# Mutating a minibinder against a YcfA-like protein

The target was a YcfA-like protein from Planctomycetia.

Target sequence: MRDLRKILSRFDCWEDPSRGKGSHTVFFREIDGSVFSYPVPTSSHDVCSVYVTGIRKRFNLAPRDGVTDQQFYDD

Starting binder sequence: NVKKMIKEVIKEIIEFLKIIGELIKELIEAIESKELDGGKKKKRIEELIEDIYIRFLVIDNALEYLEEQAEKNQ

Structure prediction before any mutation:
Amino acid sequence: MRDLRKILSRFDCWEDPSRGKGSHTVFFREIDGSVFSYPVPTSSHDVCSVYVTGIRKRFNLAPRDGVTDQQFYDD
Amino acid sequence: NVKKMIKEVIKEIIEFLKIIGELIKELIEAIESKELDGGKKKKRIEELIEDIYIRFLVIDNALEYLEEQAEKNQ
Repeated sequence: MRDLRKILSRFDCWEDPSRGKGSHTVFFREIDGSVFSYPVPTSSHDVCSVYVTGIRKRFNLAPRDGVTDQQFYDD
Repeated sequence: NVKKMIKEVIKEIIEFLKIIGELIKELIEAIESKELDGGKKKKRIEELIEDIYIRFLVIDNALEYLEEQAEKNQ
């Protein structure tokens, strides 16, 4: 599975581990002047698709927002 | 398959309950704190409320995901 941190950094997202709880971190994205957040597990390699789908929807990076899987994963 | 997805959703519900309990405890501690000044206290409380809110978003998305998978198997 691709490194979600690396992917999100290409879309100007950032994270603040101090906002998460030990098992999760919180990512942020600014959209139209507002800051949105979403939690993601800190485990290194197994990000469940539920979290990937959720953060894509939250940050306007889903296919319905015009961001294809190819554009998101850039592979 | 659907059984695997149900197990994953149950796991996330259990984790949700654990994290919500911790966040509520921290929220109460922030409200009662004498060490935080008023501005920093307000900011901490707002951050904790946001952190609680986004945990509900994870649960909502997990339920949508399970519902979508169940429809595919009908």

All structures and effects described here were predicted by computation, and none was checked by experiment.

## p.Glu8Tyr

Glu8, in the binder's first helix, had no lasting contact with the target. With tyrosine there, the mutant scored far below the baseline, which at this point was the starting design. The model could not place the mutant reliably on the target, so no contacts explain the loss. A bulky, rigid ring may have been hard to accommodate.

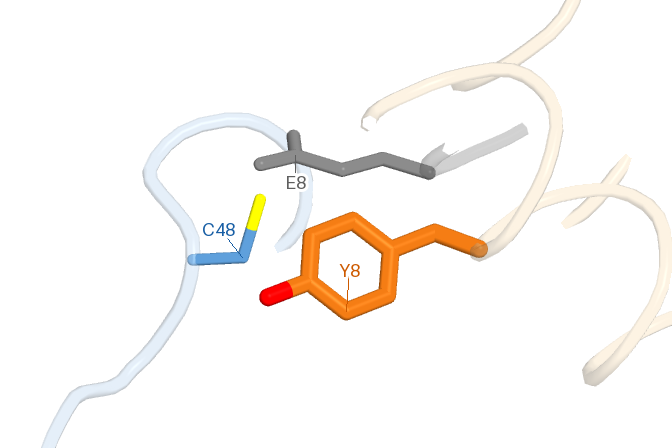
The p.Glu8Tyr site near target Cys48, with the old side chain in gray, the new one in orange and the target in blue. Each close-up shows one of several predicted models, with close polar atoms joined by dashes; the text goes by what most predictions agree on, which may be fewer bonds.

## p.Leu57Asp

In the binder's second helix, Leu57 lay against target Arg58. Aspartate made binding much less likely, by the model, and no dependable arrangement of the complex emerged. Although a carboxylate can pair with arginine, Leu57's nonpolar surface and stronger helix preference were probably worth more.

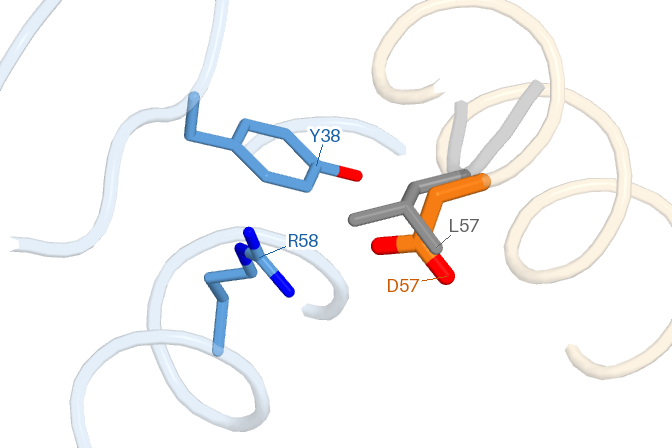
The p.Leu57Asp site with target Tyr38 and Arg58.

## p.Glu26Val

Glu26 of the first helix formed a salt bridge with Lys21, in a target loop. Predicted affinity was essentially unchanged by valine, and the mutation was not kept. Val26 made no persistent contact, while binder Met5 gained contacts with target Cys48 and Val50. The salt bridge was apparently dispensable, or its loss was offset elsewhere.

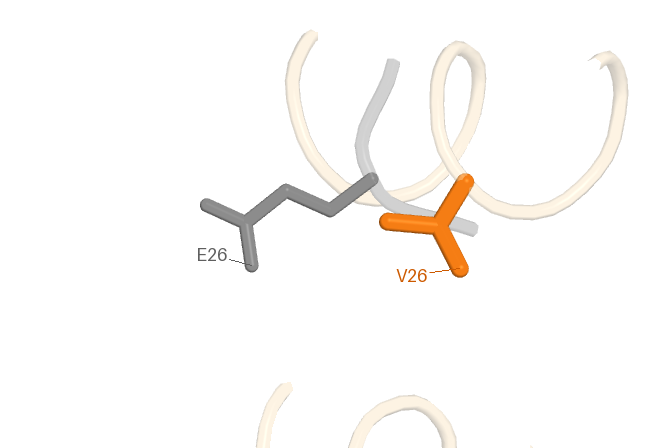
The p.Glu26Val site, with the old binder overlaid on the new pose and no target residue near enough to draw.

## p.Asp51Phe

Asp51, in the second helix, was salt-bridged to target Arg19. The phenylalanine mutant was expected to be a weaker binder. Its ring rested against Arg19, and binder Glu47 took up a salt bridge to that arginine. Neither seems to have made up for the original charge pair.

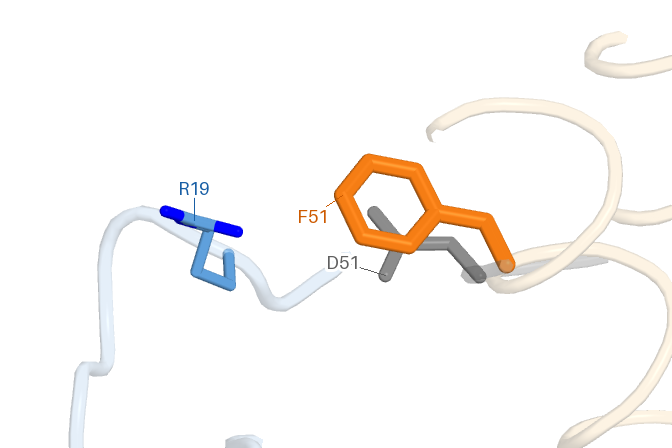
The p.Asp51Phe site with target Arg19.

## p.Leu23Pro

Leu23 of the first helix touched target Lys21. The proline mutant scored about level with the baseline and was set aside. Pro23 lost the contact, while binder Leu57 and Asn61 picked up target Tyr38. Proline usually disturbs a helix, so its tolerance here suggests that the modelled interface depended little on this stretch.

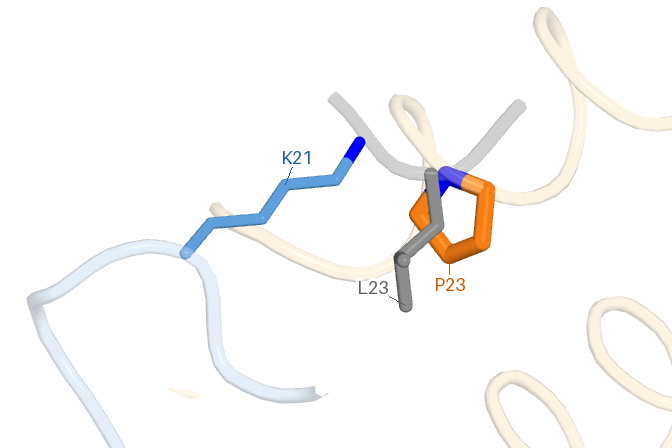
The p.Leu23Pro site with target Lys21.

## p.Asn61His

From the second helix, Asn61 hydrogen-bonded to target Lys57 and the backbone of target Val50. Histidine left predicted affinity about where it was, so asparagine stayed. His61 lay along target Val50, Thr53 and Gly54 and hydrogen-bonded to each, but gave up the bond to Lys57. The broader set of contacts appears to have been an even trade.

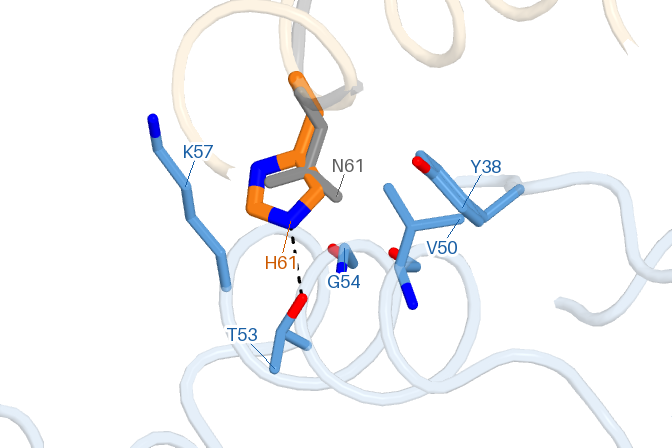
The p.Asn61His site with target Tyr38, Val50, Thr53, Gly54 and Lys57.

## p.Ile54Ser

Ile54, midway along the second helix, covered the target's strand residues Val26, Ser37, Tyr38 and Pro39. Serine was expected to hurt binding. It only grazed Ser37, Tyr38 and Pro39, probably because a small polar side chain could not fill the space that isoleucine had occupied.

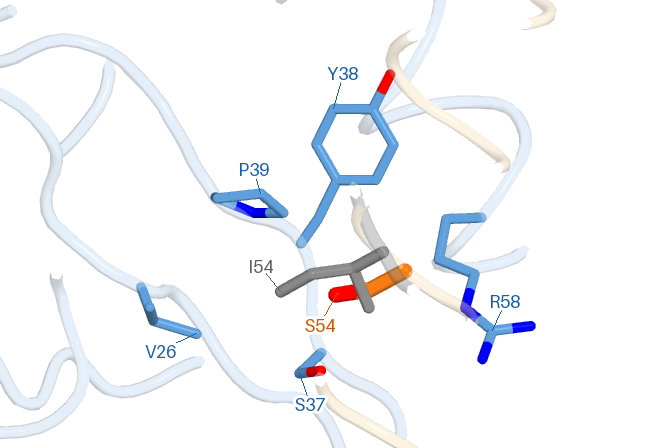
The p.Ile54Ser site with target Val26, Ser37, Tyr38, Pro39 and Arg58.

## p.Glu8Leu

The binder's Glu8, which lacked a stable partner on the target, was next replaced by leucine. Predicted affinity increased, and this mutant became the baseline. Leu8 nestled against target Cys48, Val50 and Tyr51, and binder Met5 and Asn61 also touched Val50. At target Lys21, binder Glu22 replaced Glu26 in the salt bridge. Leucine probably supplied nonpolar surface in a shape that fitted better than tyrosine's ring.

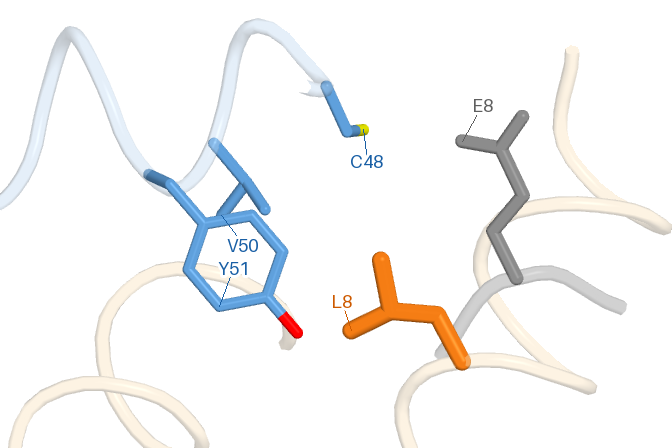
The p.Glu8Leu site with target Cys48, Val50 and Tyr51.

## p.Ala62Leu

Ala62, toward the end of the second helix, only just reached target Val50. The leucine mutant scored above the baseline and replaced it, carrying p.Glu8Leu + p.Ala62Leu forward. Both Leu62 and binder Tyr65 now lay against Val50, although Leu8 lost touch with target Val50 and Tyr51. The longer side chain likely covered this nonpolar spot on the target's helix more completely.

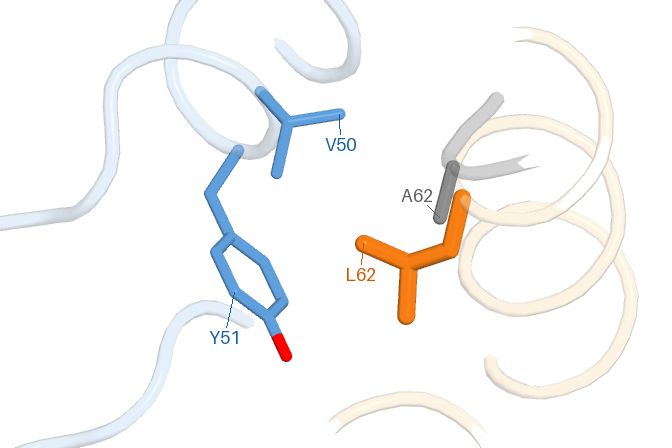
The p.Ala62Leu site with target Val50 and Tyr51.

## p.Val58Ile

Val58 of the second helix sat against target Tyr38, Pro39 and Tyr51. With isoleucine, predicted affinity decreased sharply. Ile58 touched the same residues, but binder Asn61 exchanged its hydrogen bond to the target's Val50 backbone for one to Tyr38. The added methylene may have crowded an already tight site.

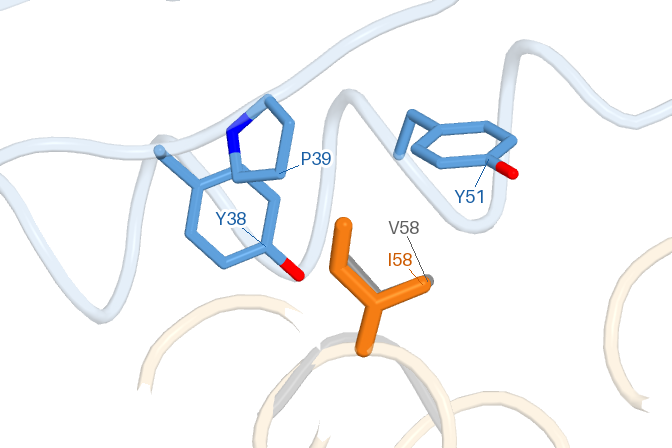
The p.Val58Ile site with target Tyr38, Pro39 and Tyr51.

## p.Glu47Trp

Early in the second helix, Glu47 rested against target Arg19. The tryptophan mutant was less likely to bind, by the model. Trp47 kept that contact, while binder Glu22 lost its salt bridge to target Lys21. As at binder position 51, an acid seemed to suit the surroundings of Arg19 better than an aromatic ring did.

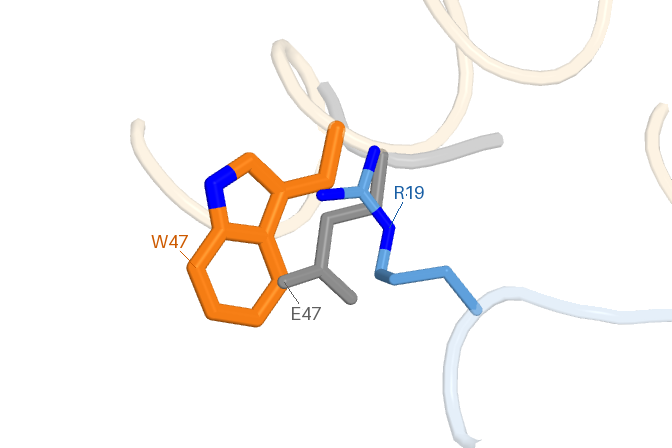
The p.Glu47Trp site with target Arg19.

## p.Glu12Thr

Glu12, in the first helix, hydrogen-bonded to target His24 and Tyr51 and also leaned on the tyrosine. Threonine lowered predicted affinity. Thr12 scarcely reached Tyr51, and although binder Glu15 and Arg55 gained hydrogen bonds to Tyr51 and His24, respectively, these did not appear to compensate. Threonine was probably too short to link the two target residues.

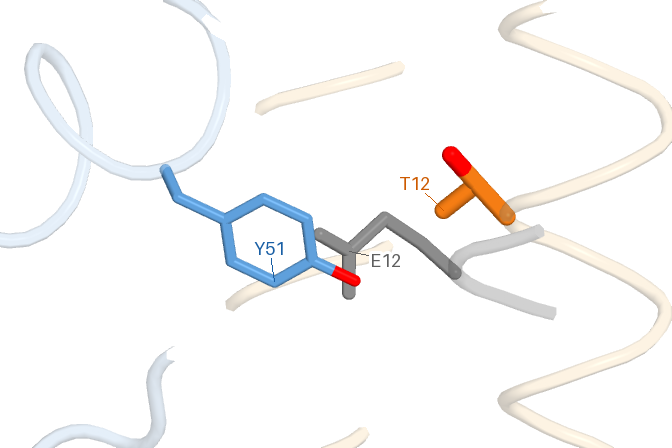
The p.Glu12Thr site with target Tyr51, the old binder overlaid on the new pose.

## p.Tyr53Gln

Tyr53 of the second helix made only glancing contact with target Arg58. The glutamine mutant scored below the baseline. Gln53 had no regular partner, and binder Glu22 and Glu47 lost their contacts with target Lys21 and Arg19, respectively. So marginal a starting contact does not readily explain the result; the ring may have supported the binder's own structure.

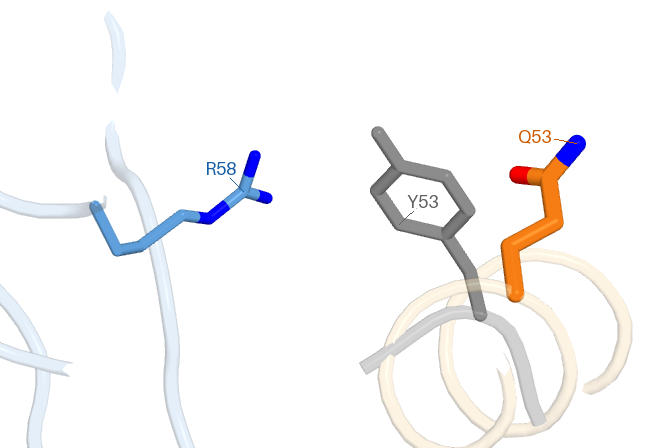
The p.Tyr53Gln site with target Arg58.

## p.Ile54Leu

In the current baseline, binder Ile54 contacted target Ser37, Tyr38 and Pro39. Its isomer leucine was expected to give a much weaker binder. Leu54 retained Ser37 and Pro39 but lost Tyr38, and binder Glu50 moved its salt bridge from target Arg58 to Arg19. Together with the serine result, this suggests that the site needed isoleucine's particular branching as well as its nonpolar bulk.

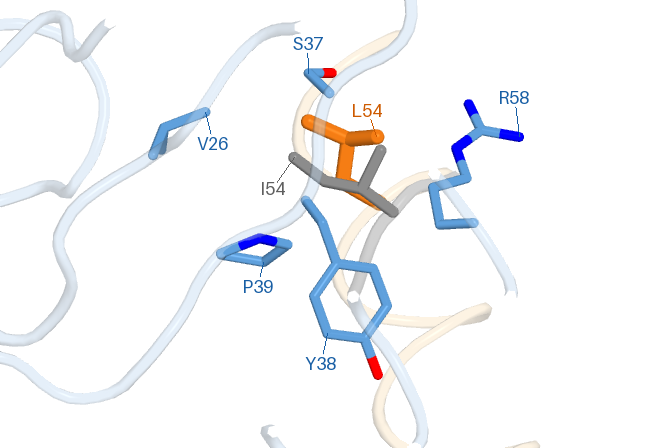
The p.Ile54Leu site with target Val26, Ser37, Tyr38, Pro39 and Arg58.

## p.Glu22Leu

Glu22 of the first helix held a salt bridge to target Lys21. Leucine was expected neither to help nor to hurt, and it was not adopted. Leu22 lay alongside the lysine, and binder Arg44 no longer sat close to that like charge. As with p.Glu26Val, an ion pair with this loop seemed replaceable.

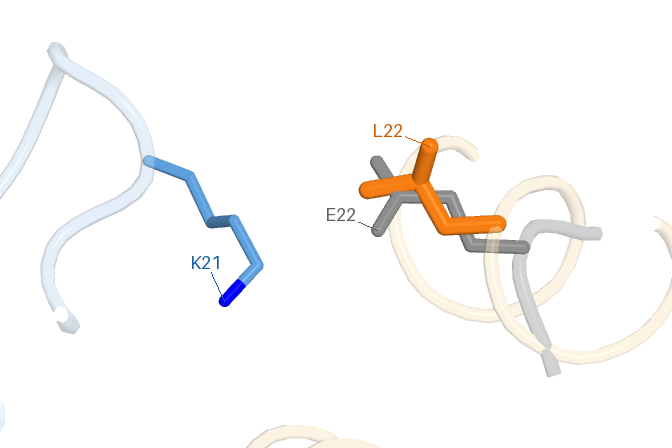
The p.Glu22Leu site with target Lys21.

## p.Val58Ala

Binder Val58, in contact with target Tyr38, Pro39 and Tyr51, was shortened to alanine. This mutant was more likely to bind, by the model, and became the baseline, retaining both earlier leucines. Ala58 touched only Pro39, but binder Lys4 gained a salt bridge to target Asp46, and binder Met5 met target Asp46 and Val47. Given the loss with isoleucine, less bulk probably let the helices settle more comfortably on the target. Alanine's strong helix preference may also have contributed.

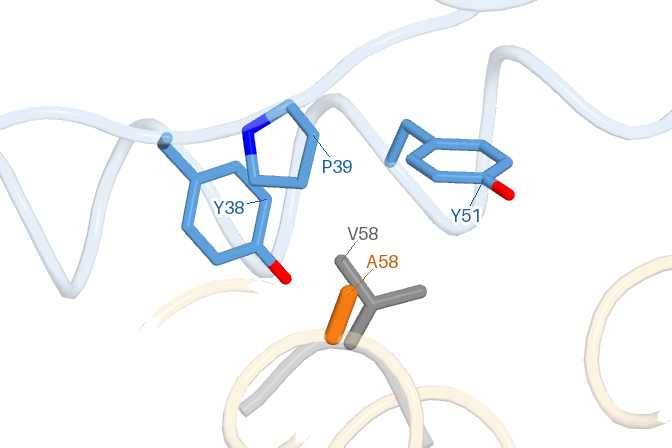
The p.Val58Ala site with target Tyr38, Pro39 and Tyr51.

## p.Leu8Phe

By now, binder Leu8 only brushed target Asp46 and Val47. Predicted affinity decreased with phenylalanine, so leucine remained. Phe8 reached target Cys48 and Tyr51, but binder Lys4 and Met5 lost their hold on Asp46 and Val47. The ring may have displaced the start of the first helix, in keeping with tyrosine's poor showing at this position.

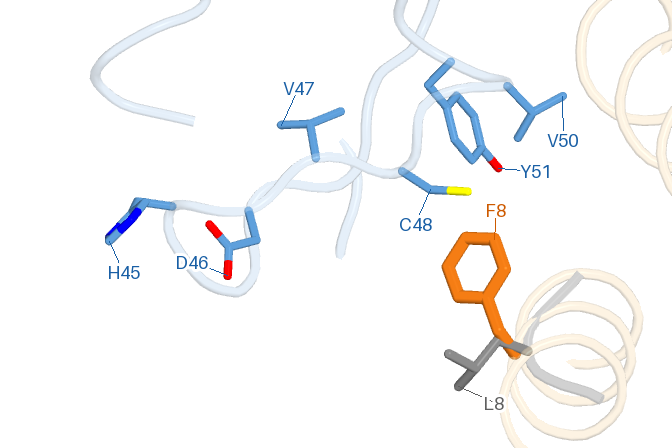
The p.Leu8Phe site with target His45, Asp46, Val47, Cys48, Val50 and Tyr51.

## The final design and what the target favors

The best design was p.Glu8Leu + p.Val58Ala + p.Ala62Leu. It scored far above the starting design, and its interface was predicted with confidence.

Final binder sequence: NVKKMIKLVIKEIIEFLKIIGELIKELIEAIESKELDGGKKKKRIEELIEDIYIRFLAIDNLLEYLEEQAEKNQ

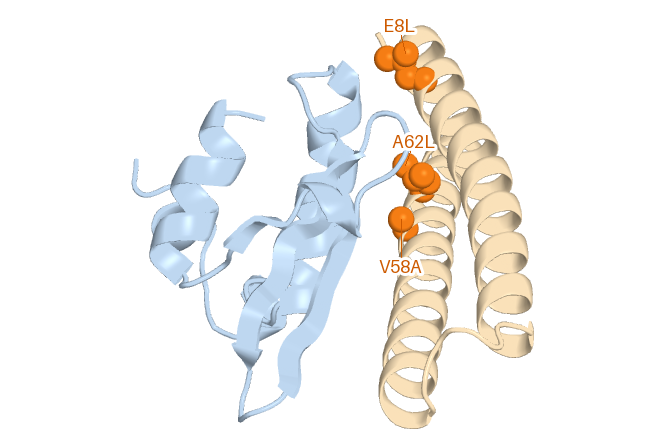
The final complex, with the target in pale blue, the binder in pale orange and the side chains changed from the start as orange spheres.

The predictions favored a closely fitted nonpolar center. Binder position 54 did best with isoleucine over the target's strands, and position 58 with a small alanine against target Pro39. Leucine suited position 57 beside target Arg58, position 62 against target Val50 and Tyr51, and position 8, although the final Leu8 made little direct contact.

Around this center, the model preferred a long, hydrogen-bonding glutamate at binder position 12 for target His24 and Tyr51, and acids at positions 47 and 51 near target Arg19. Tyrosine was preferred to glutamine at position 53, for unclear reasons. Binder positions 22, 23 and 26, near target Lys21, each tolerated a substitution, as did position 61.

The predictions argued against aromatic rings at binder positions 8, 47 and 51, aspartate at 57, a shorter side chain at 12, a smaller or differently branched one at 54, and extra bulk at 58. For this target, the fit of a side chain appeared to matter more than how many residues it touched.